# Reshaping a minibinder for an Arcticibacter cupin

Target, a cupin type-2 domain-containing protein from Arcticibacter: MFIHLDVDEIIPVSTSHAVGLKKILAQGSDQPVKLKQVAFGKLLPGQNVPIHVHPDMDEVYFFQNGYGIAKVDDVVYDLKPGIFVYIPAGSKHDISCSTTPLEFFYFGLENINEANTLLHP

Starting design, a 67-residue minibinder: MNFKSFEDMLDVLIEYFKNDPEKVAPLKRVDKIAKEDLVIPTSEELTQFLNDMYDIENLYQEYQKAQ

The predicted pose of the binder on its target:
Amino acid sequence: MFIHLDVDEIIPVSTSHAVGLKKILAQGSDQPVKLKQVAFGKLLPGQNVPIHVHPDMDEVYFFQNGYGIAKVDDVVYDLKPGIFVYIPAGSKHDISCSTTPLEFFYFGLENINEANTLLHP
Amino acid sequence: MNFKSFEDMLDVLIEYFKNDPEKVAPLKRVDKIAKEDLVIPTSEELTQFLNDMYDIENLYQEYQKAQ
């Protein structure tokens, strides 16, 4: 499920197990995943990540600074500080920086169900 | 400060925040997942994990500002 939201606009909720407030960013399916490829990324003005697809891995982005766009399945989404993006496996996407360096924290969540790997040799 | 890996970053942050149980808890949960290569099996556990990663990103920024 594709998600694009501003974390600063989410209403925090209380948890029963700890003092503090949490923001619900996504509700995934009950598909098991593994953490992959955690990194901090930076795109300078005019740079982009070329359009690509990850057949078996979801990608998660927390945008920290700067401005840009994400083009996901031919739809354009604005990127600014506080934007959270969840890109499901199989979605075509690219990310580009506009005029201020785009800085983000990102990682992959690899789907463990092997059924889809036979379709992408 | 340069970290050689996400796991190294987690080690540094856990030590830095060790006396703050609320800050160290998300770090330790994610550290176990990353170092033990654990599966995140359900949508509820994924929701917790995404909140923990958001908290860790903020803790990293707090750590960097204090350096």

The target site combines strands bearing hydrophobic residues, including Val38, Phe40, Phe62, Phe105 and Phe107, with a loop running from Lys22 to Pro32. The binder meets it with helices 1 and 3 and the loop before helix 3. All structures and outcomes here are model predictions, so experiments might show something different.

## 1. p.Ser43Val/p.Asn51Leu

Q: How should p.Ser43Val/p.Asn51Leu rank against the starting design in predicted binding?

A: Far below it. In binder helix 3, Ser43 hydrogen-bonds to target Asp30, while Asn51 rests against target Lys22 and bonds to the Lys23 backbone. The variant cannot be placed reliably. Neither new side chain can hydrogen-bond, which may explain the loss, but their effects cannot be separated.

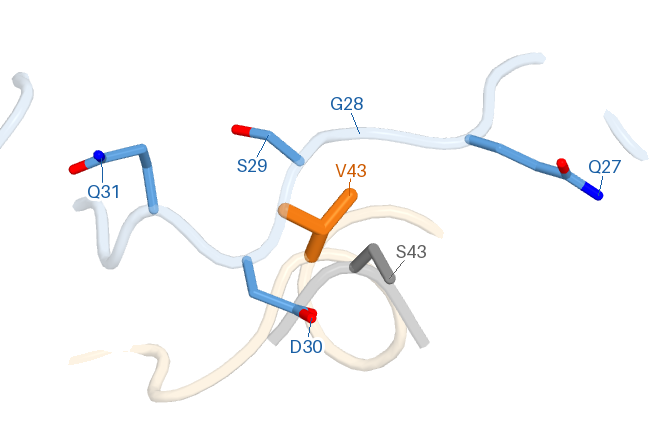
Binder p.Ser43Val overlaid on the earlier pose near target Ser29 and Asp30, with the old side chain gray, the new one orange and target residues blue. Here and below, any dashes link polar atoms that lie close in one sampled model; some don't hold up in repeat predictions, and the text doesn't count them.

## 2. p.Asp37Thr

Q: How would binding shift if the binder took on p.Asp37Thr?

A: It is predicted to weaken greatly. Binder loop residue Asp37 forms a salt bridge with target Lys34, and with neutral threonine no dependable pose emerges. Losing the charge pair probably contributes, though it may not explain the whole drop.

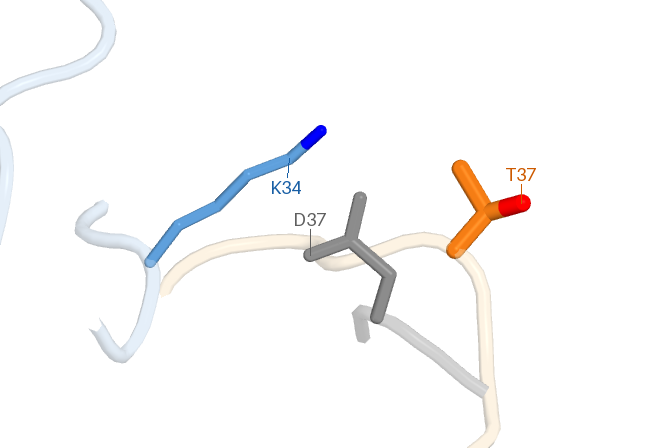
Binder p.Asp37Thr overlaid on the earlier pose beside target Lys34.

## 3. p.Tyr54Asn

Q: Is predicted binding enhanced by p.Tyr54Asn?

A: No, sharply diminished. Tyr54 in binder helix 3 lies against target Val7 and Phe62. Small, polar asparagine probably cannot cover this hydrophobic patch, though the variant's placement is too uncertain to show its contacts.

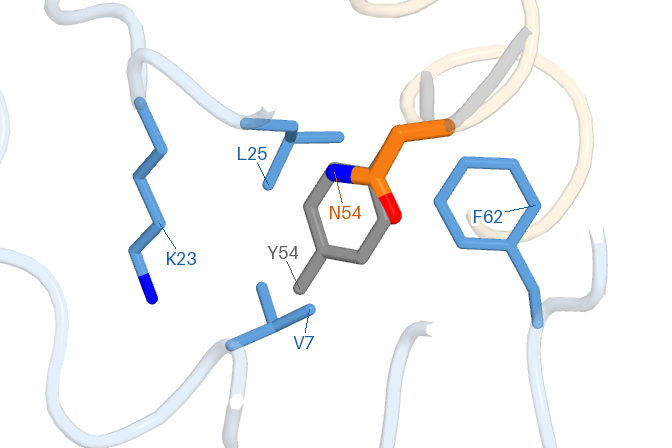
Binder p.Tyr54Asn overlaid on the earlier pose near target Val7 and Phe62.

## 4. p.Glu57Leu

Q: Does p.Glu57Leu improve modelled binding, or is it a liability?

A: It improves modelled binding. Glu57 in binder helix 3 hydrogen-bonds to target Gln64 and touches target Phe105. Leucine gives up the bond, keeps both neighbours and adds target Phe40 and Phe62. A nonpolar side chain seems to suit this aromatic cluster better than a charged one. This becomes the best design so far.

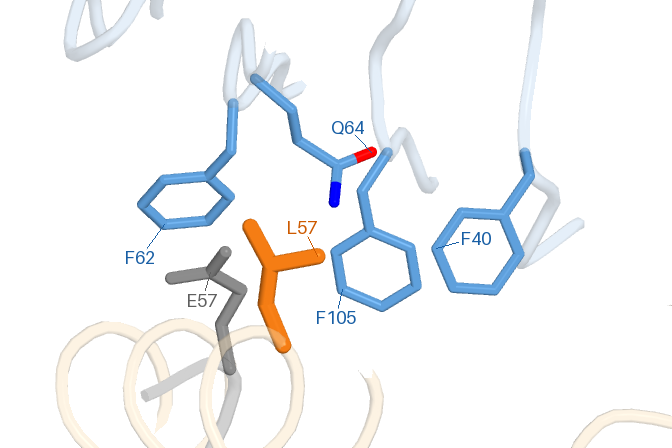
Binder p.Glu57Leu with target Phe40, Phe62, Gln64 and Phe105.

## 5. p.Asp8Glu/p.Pro41Glu

Q: Does p.Asp8Glu/p.Pro41Glu weaken the interaction with the target?

A: No, the predicted interaction tightens. Binder position 8, in helix 1, has no lasting target contact with either side chain, and loop position 41 only grazes target Asp30, Gln31 and Pro32 before and after. Binder Leu50 loses contact with target Leu25. The contacts do not explain the gain. Both substitutions join Leu57 in the best design so far.

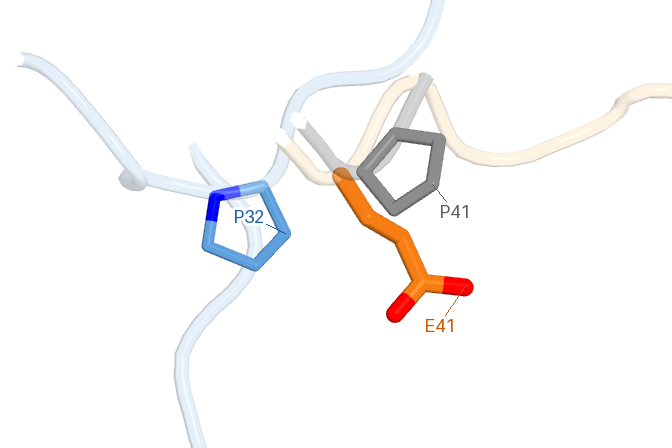
Binder p.Pro41Glu beside target Pro32.

## 6. p.Phe6Asn/p.Phe49Tyr

Q: Would p.Phe6Asn/p.Phe49Tyr tighten or loosen the predicted grip?

A: Loosen it greatly. Binder Phe6, in helix 1, covers target Leu35, Val38 and Phe105, while binder Phe49, in helix 3, meets target Leu35 and Phe107. The variant has no trustworthy pose. Both substitutions bring polar groups to a hydrophobic surface, so either could be responsible.

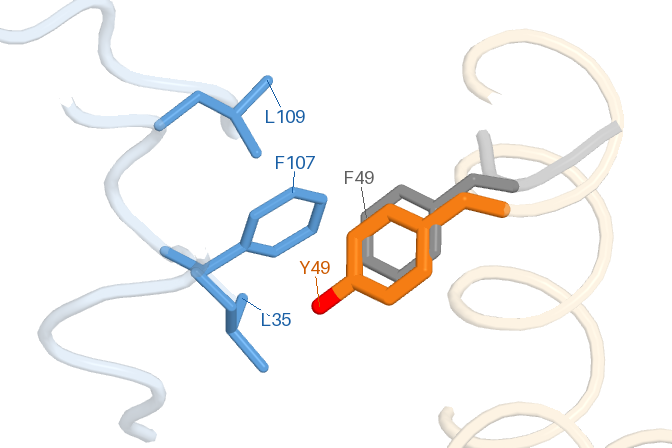
Binder p.Phe49Tyr with target Leu35, Phe107 and Leu109.

## 7. p.Phe6Tyr/p.Tyr54Met

Q: Where should p.Phe6Tyr/p.Tyr54Met rank against the best design so far in computed binding?

A: Far below it. Binder Tyr6 keeps target Val38 and Phe105 but loses Leu35. Binder Met54 retains target Val7 and Phe62 and adds Lys23 and Leu25, while binder Met53 parts from target Val38. The added hydroxyl, the missing ring or both may outweigh the new contacts.

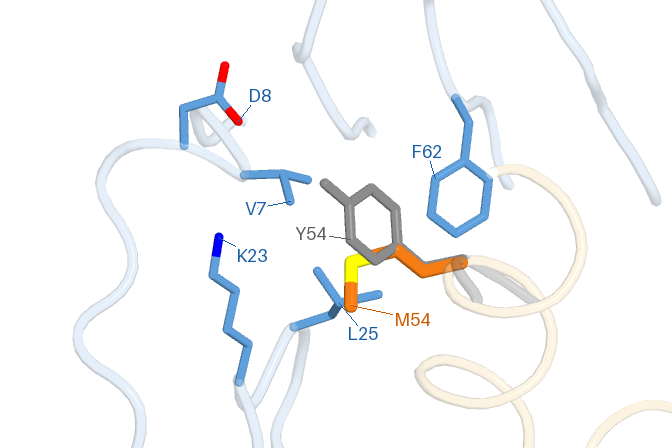
Binder p.Tyr54Met with target Val7, Lys23, Leu25 and Phe62.

## 8. p.Leu50Lys

Q: How would binding shift with p.Leu50Lys?

A: It is expected to weaken severely. Leu50 in binder helix 3 nestles among target Ile24, Val60, Phe84, Tyr86 and Phe107, whereas lysine reaches only target Leu25. Binder Ser43 and Asn51 also lose hydrogen bonds to target Asp30 and Lys23, respectively. The cost of burying a charge likely keeps lysine out of the pocket.

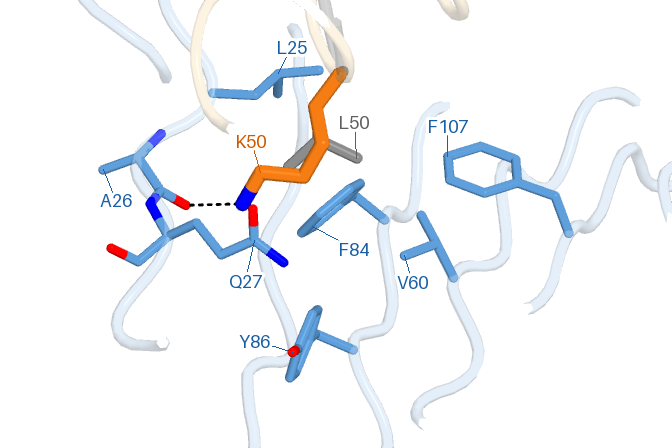
Binder p.Leu50Lys with target Leu25, Val60, Phe84, Tyr86 and Phe107.

## 9. p.Phe6Arg/p.Val39Gln

Q: Is modelled binding enhanced by p.Phe6Arg/p.Val39Gln?

A: No, greatly diminished. Binder Arg6 keeps only target Val38, losing Leu35 and Phe105. In the binder loop, Gln39 retains target Pro32 and Lys34 and adds Ile112. Binder Leu50 trades target Tyr86 for Leu25. A charge on the hydrophobic strands is a plausible cause, but neither substitution is tested alone.

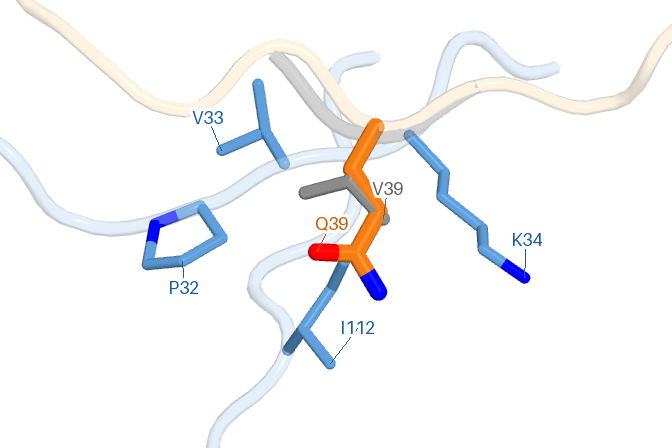
Binder p.Val39Gln with target Pro32, Lys34 and Ile112.

## 10. p.Ser43His/p.Asn51Tyr

Q: Does p.Ser43His/p.Asn51Tyr improve binding, or is it a liability?

A: It's a predicted liability. Binder position 43 switches its hydrogen bonds from target Ser29 and Asp30 to the Leu25 and Ala26 backbone, and binder Thr47 loses its own bond to that alanine. Binder Tyr51 touches target Leu21 but lacks asparagine's bonds to the target backbone at Lys23 and Ile24. The larger rings may fit this loop's bonding network poorly.

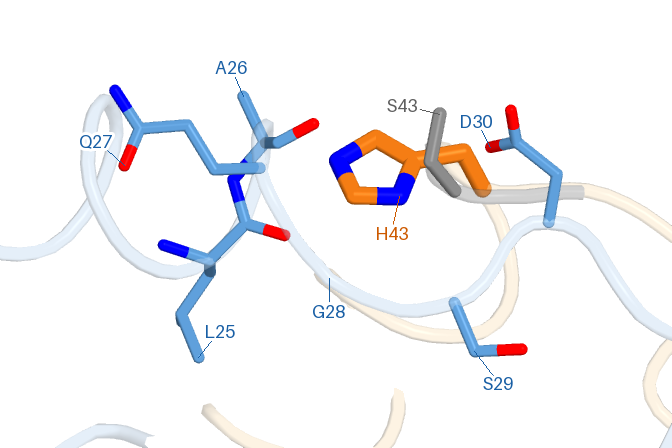
Binder p.Ser43His with target Leu25 through Asp30.

## 11. p.Glu41Leu

Q: Does p.Glu41Leu weaken the computed interaction?

A: Yes, by a large margin. Where glutamate only brushes the target loop, binder Leu41 contacts target Leu35 and pairs its backbone with target Val33. The pose shifts: binder Met1 gains target Phe40, Glu103 and Phe105, but binder Asp37 loses its salt bridge and Val39 leaves target Pro32. Leucine may draw the loop toward the hydrophobic strands at the expense of more useful contacts.

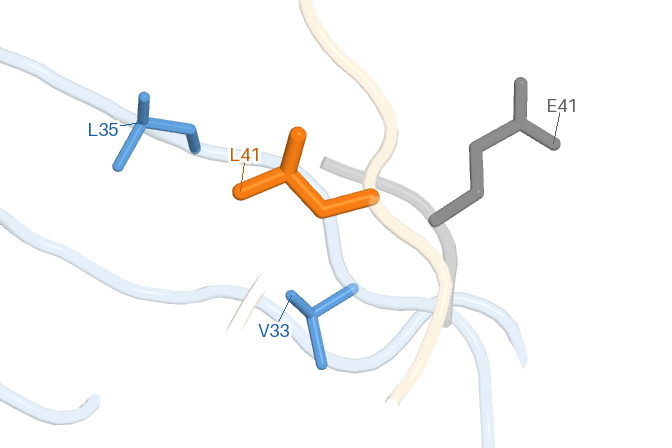
Binder p.Glu41Leu near target Val33 and Leu35, with the old binder overlaid on the new pose.

## 12. p.Val39His/p.Glu44Asp

Q: Would p.Val39His/p.Glu44Asp tighten or loosen the modelled grip?

A: Loosen it. Binder His39 keeps target Lys34 but exchanges Pro32 for Ile112. In binder helix 3, the shorter Asp44 loses glutamate's glancing contact with target His17 and Ala18. Compact valine may fit the loop better, though either substitution could matter.

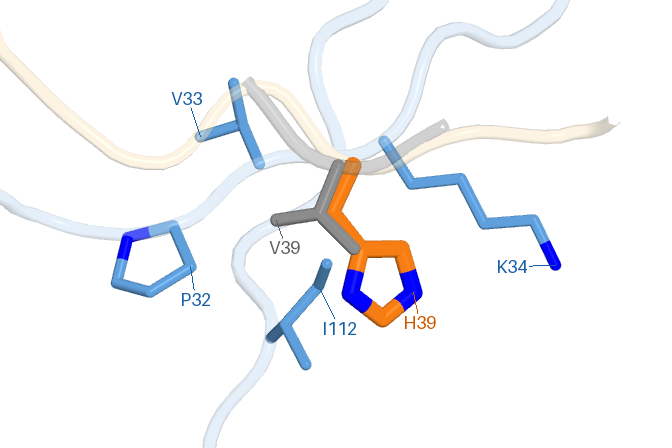
Binder p.Val39His with target Pro32, Lys34 and Ile112.

## 13. p.Asp37Ser/p.Leu57Phe

Q: How should p.Asp37Ser/p.Leu57Phe rank against the best design so far in predicted binding?

A: Below it. Binder Ser37 only skims target Lys34, without a salt bridge, and binder Phe57 loses target Phe40. Binder Met1 and Gln61 pick up target Phe40 and Gln64, respectively, while binder Asn51 loses its bond to target Lys23. Both the lost charge and the bulkier ring may contribute.

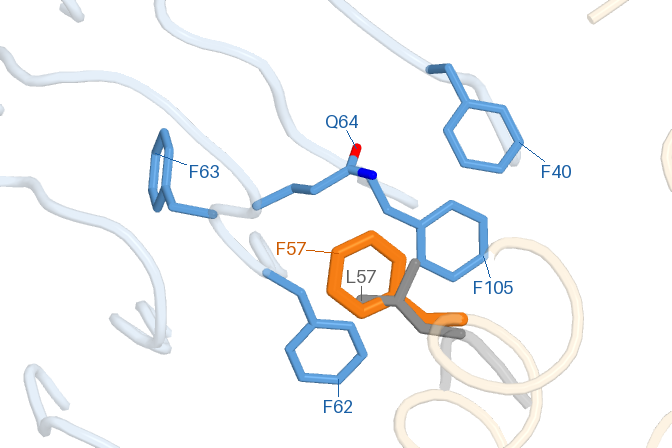
Binder p.Leu57Phe with target Phe40, Phe62, Gln64 and Phe105.

## 14. p.Ile40Thr

Q: How would binding change if the binder took on p.Ile40Thr?

A: It is predicted to weaken sharply. Binder loop position 40 keeps its backbone hydrogen bond with target Val33 but no longer packs against it, and binder Leu50 loses target Tyr86. Binder Val39 now touches target Val33, and binder Gln48 bonds to target Lys22. These gains apparently cannot replace isoleucine's nonpolar bulk.

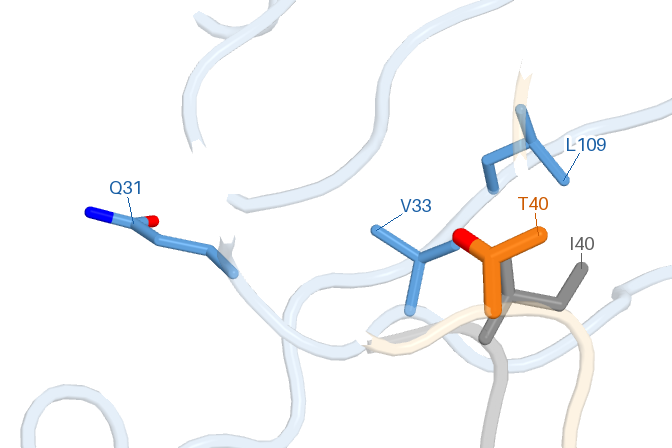
Binder p.Ile40Thr with target Gln31, Val33 and Leu109.

## 15. p.Ile40Val/p.Leu57Ile

Q: Is computed binding enhanced by p.Ile40Val/p.Leu57Ile?

A: No, diminished. Binder Val40 preserves both the backbone bond and the packing with target Val33. Binder Ile57 keeps target Phe62, Gln64 and Phe105 but loses Phe40. Leucine's shape may reach that ring better, although a cost from the smaller valine cannot be excluded.

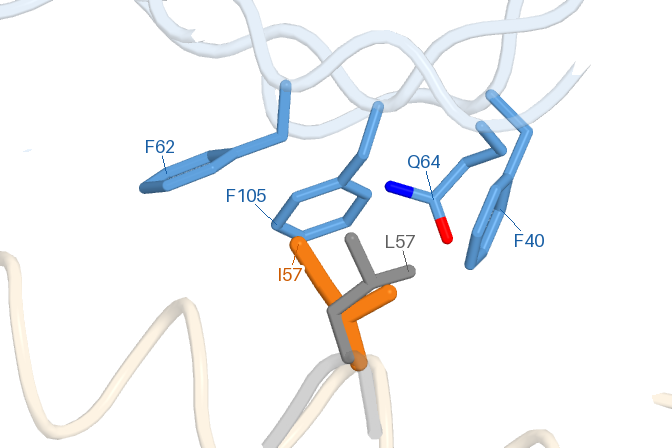
Binder p.Leu57Ile with target Phe40, Phe62, Gln64 and Phe105.

## 16. p.Leu46Tyr

Q: Does p.Leu46Tyr improve predicted binding, or is it a liability?

A: It's a liability. Leu46 in binder helix 3 touches target Ala26 and Tyr86. Tyrosine leaves the alanine, reaches target Gly28, Val33 and Leu109, and hydrogen-bonds to target Asp58 and Tyr86. Binder Leu50, however, loses target Tyr86, suggesting that the ring crowds a valuable neighbour.

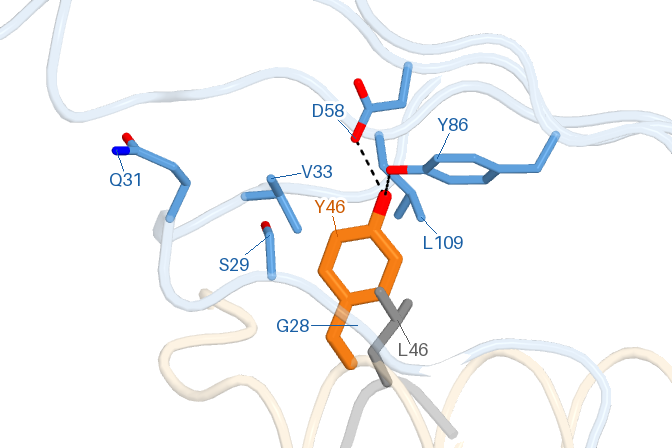
Binder p.Leu46Tyr with target Gly28, Val33, Asp58, Tyr86 and Leu109.

## 17. p.Val39Tyr

Q: Does p.Val39Tyr weaken the interaction?

A: Yes, it weakens the modelled interaction. Binder Tyr39 keeps valine's contacts with target Pro32 and Lys34 and adds target Ile112, so the contacts alone do not explain the decline.

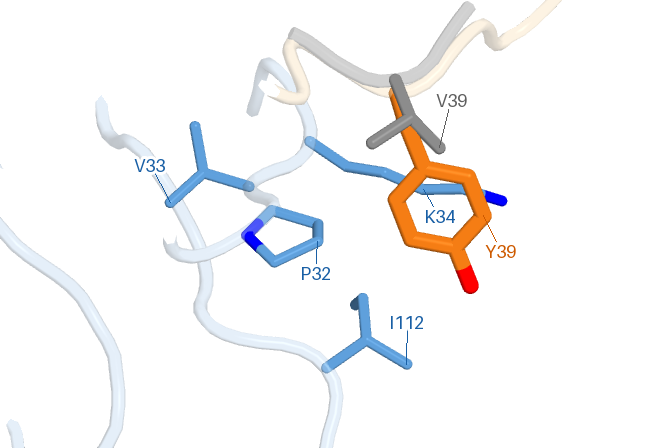
Binder p.Val39Tyr with target Pro32, Lys34 and Ile112.

## The final design

The best design overall is variant 5, carrying p.Asp8Glu/p.Pro41Glu/p.Glu57Leu. Its interface is confidently modelled, and its predicted binding is far better than the starting design's.

Final sequence: MNFKSFEEMLDVLIEYFKNDPEKVAPLKRVDKIAKEDLVIETSEELTQFLNDMYDILNLYQEYQKAQ

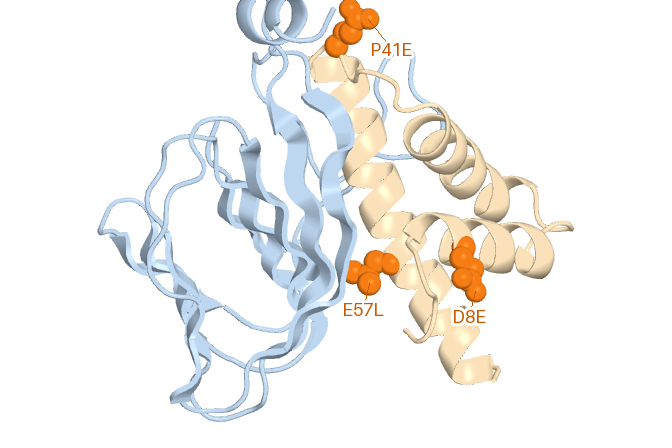
The final complex, with the target pale blue, the binder pale orange and side chains that differ from the start as orange spheres.

## What this target wants from a binder

Over the target's strands, the predictions favor hydrophobic side chains of the appropriate shape: leucine at binder positions 46, 50 and 57, and aromatic Phe6, Phe49 and Tyr54, supported by Met9, Met53 and Tyr60. Binder Leu57 is the only gain traced to a single substitution, and the evidence for Phe6 and Phe49 comes only from paired changes.

Around that core, they favor binder Asp37 opposite target Lys34, a compact valine at binder position 39, and a nonpolar isoleucine at 40 against target Val33. Small polar side chains at binder positions 43, 47 and 51 suit the hydrogen-bonding groups of the target loop.

They disfavor charged or small polar residues in the hydrophobic core, leucine at binder position 41, and bulky rings at 39 or 46. Extra contacts repeatedly fail to improve predicted binding, notably when they come at the cost of the salt bridge or of binder Leu50's fit against target Tyr86.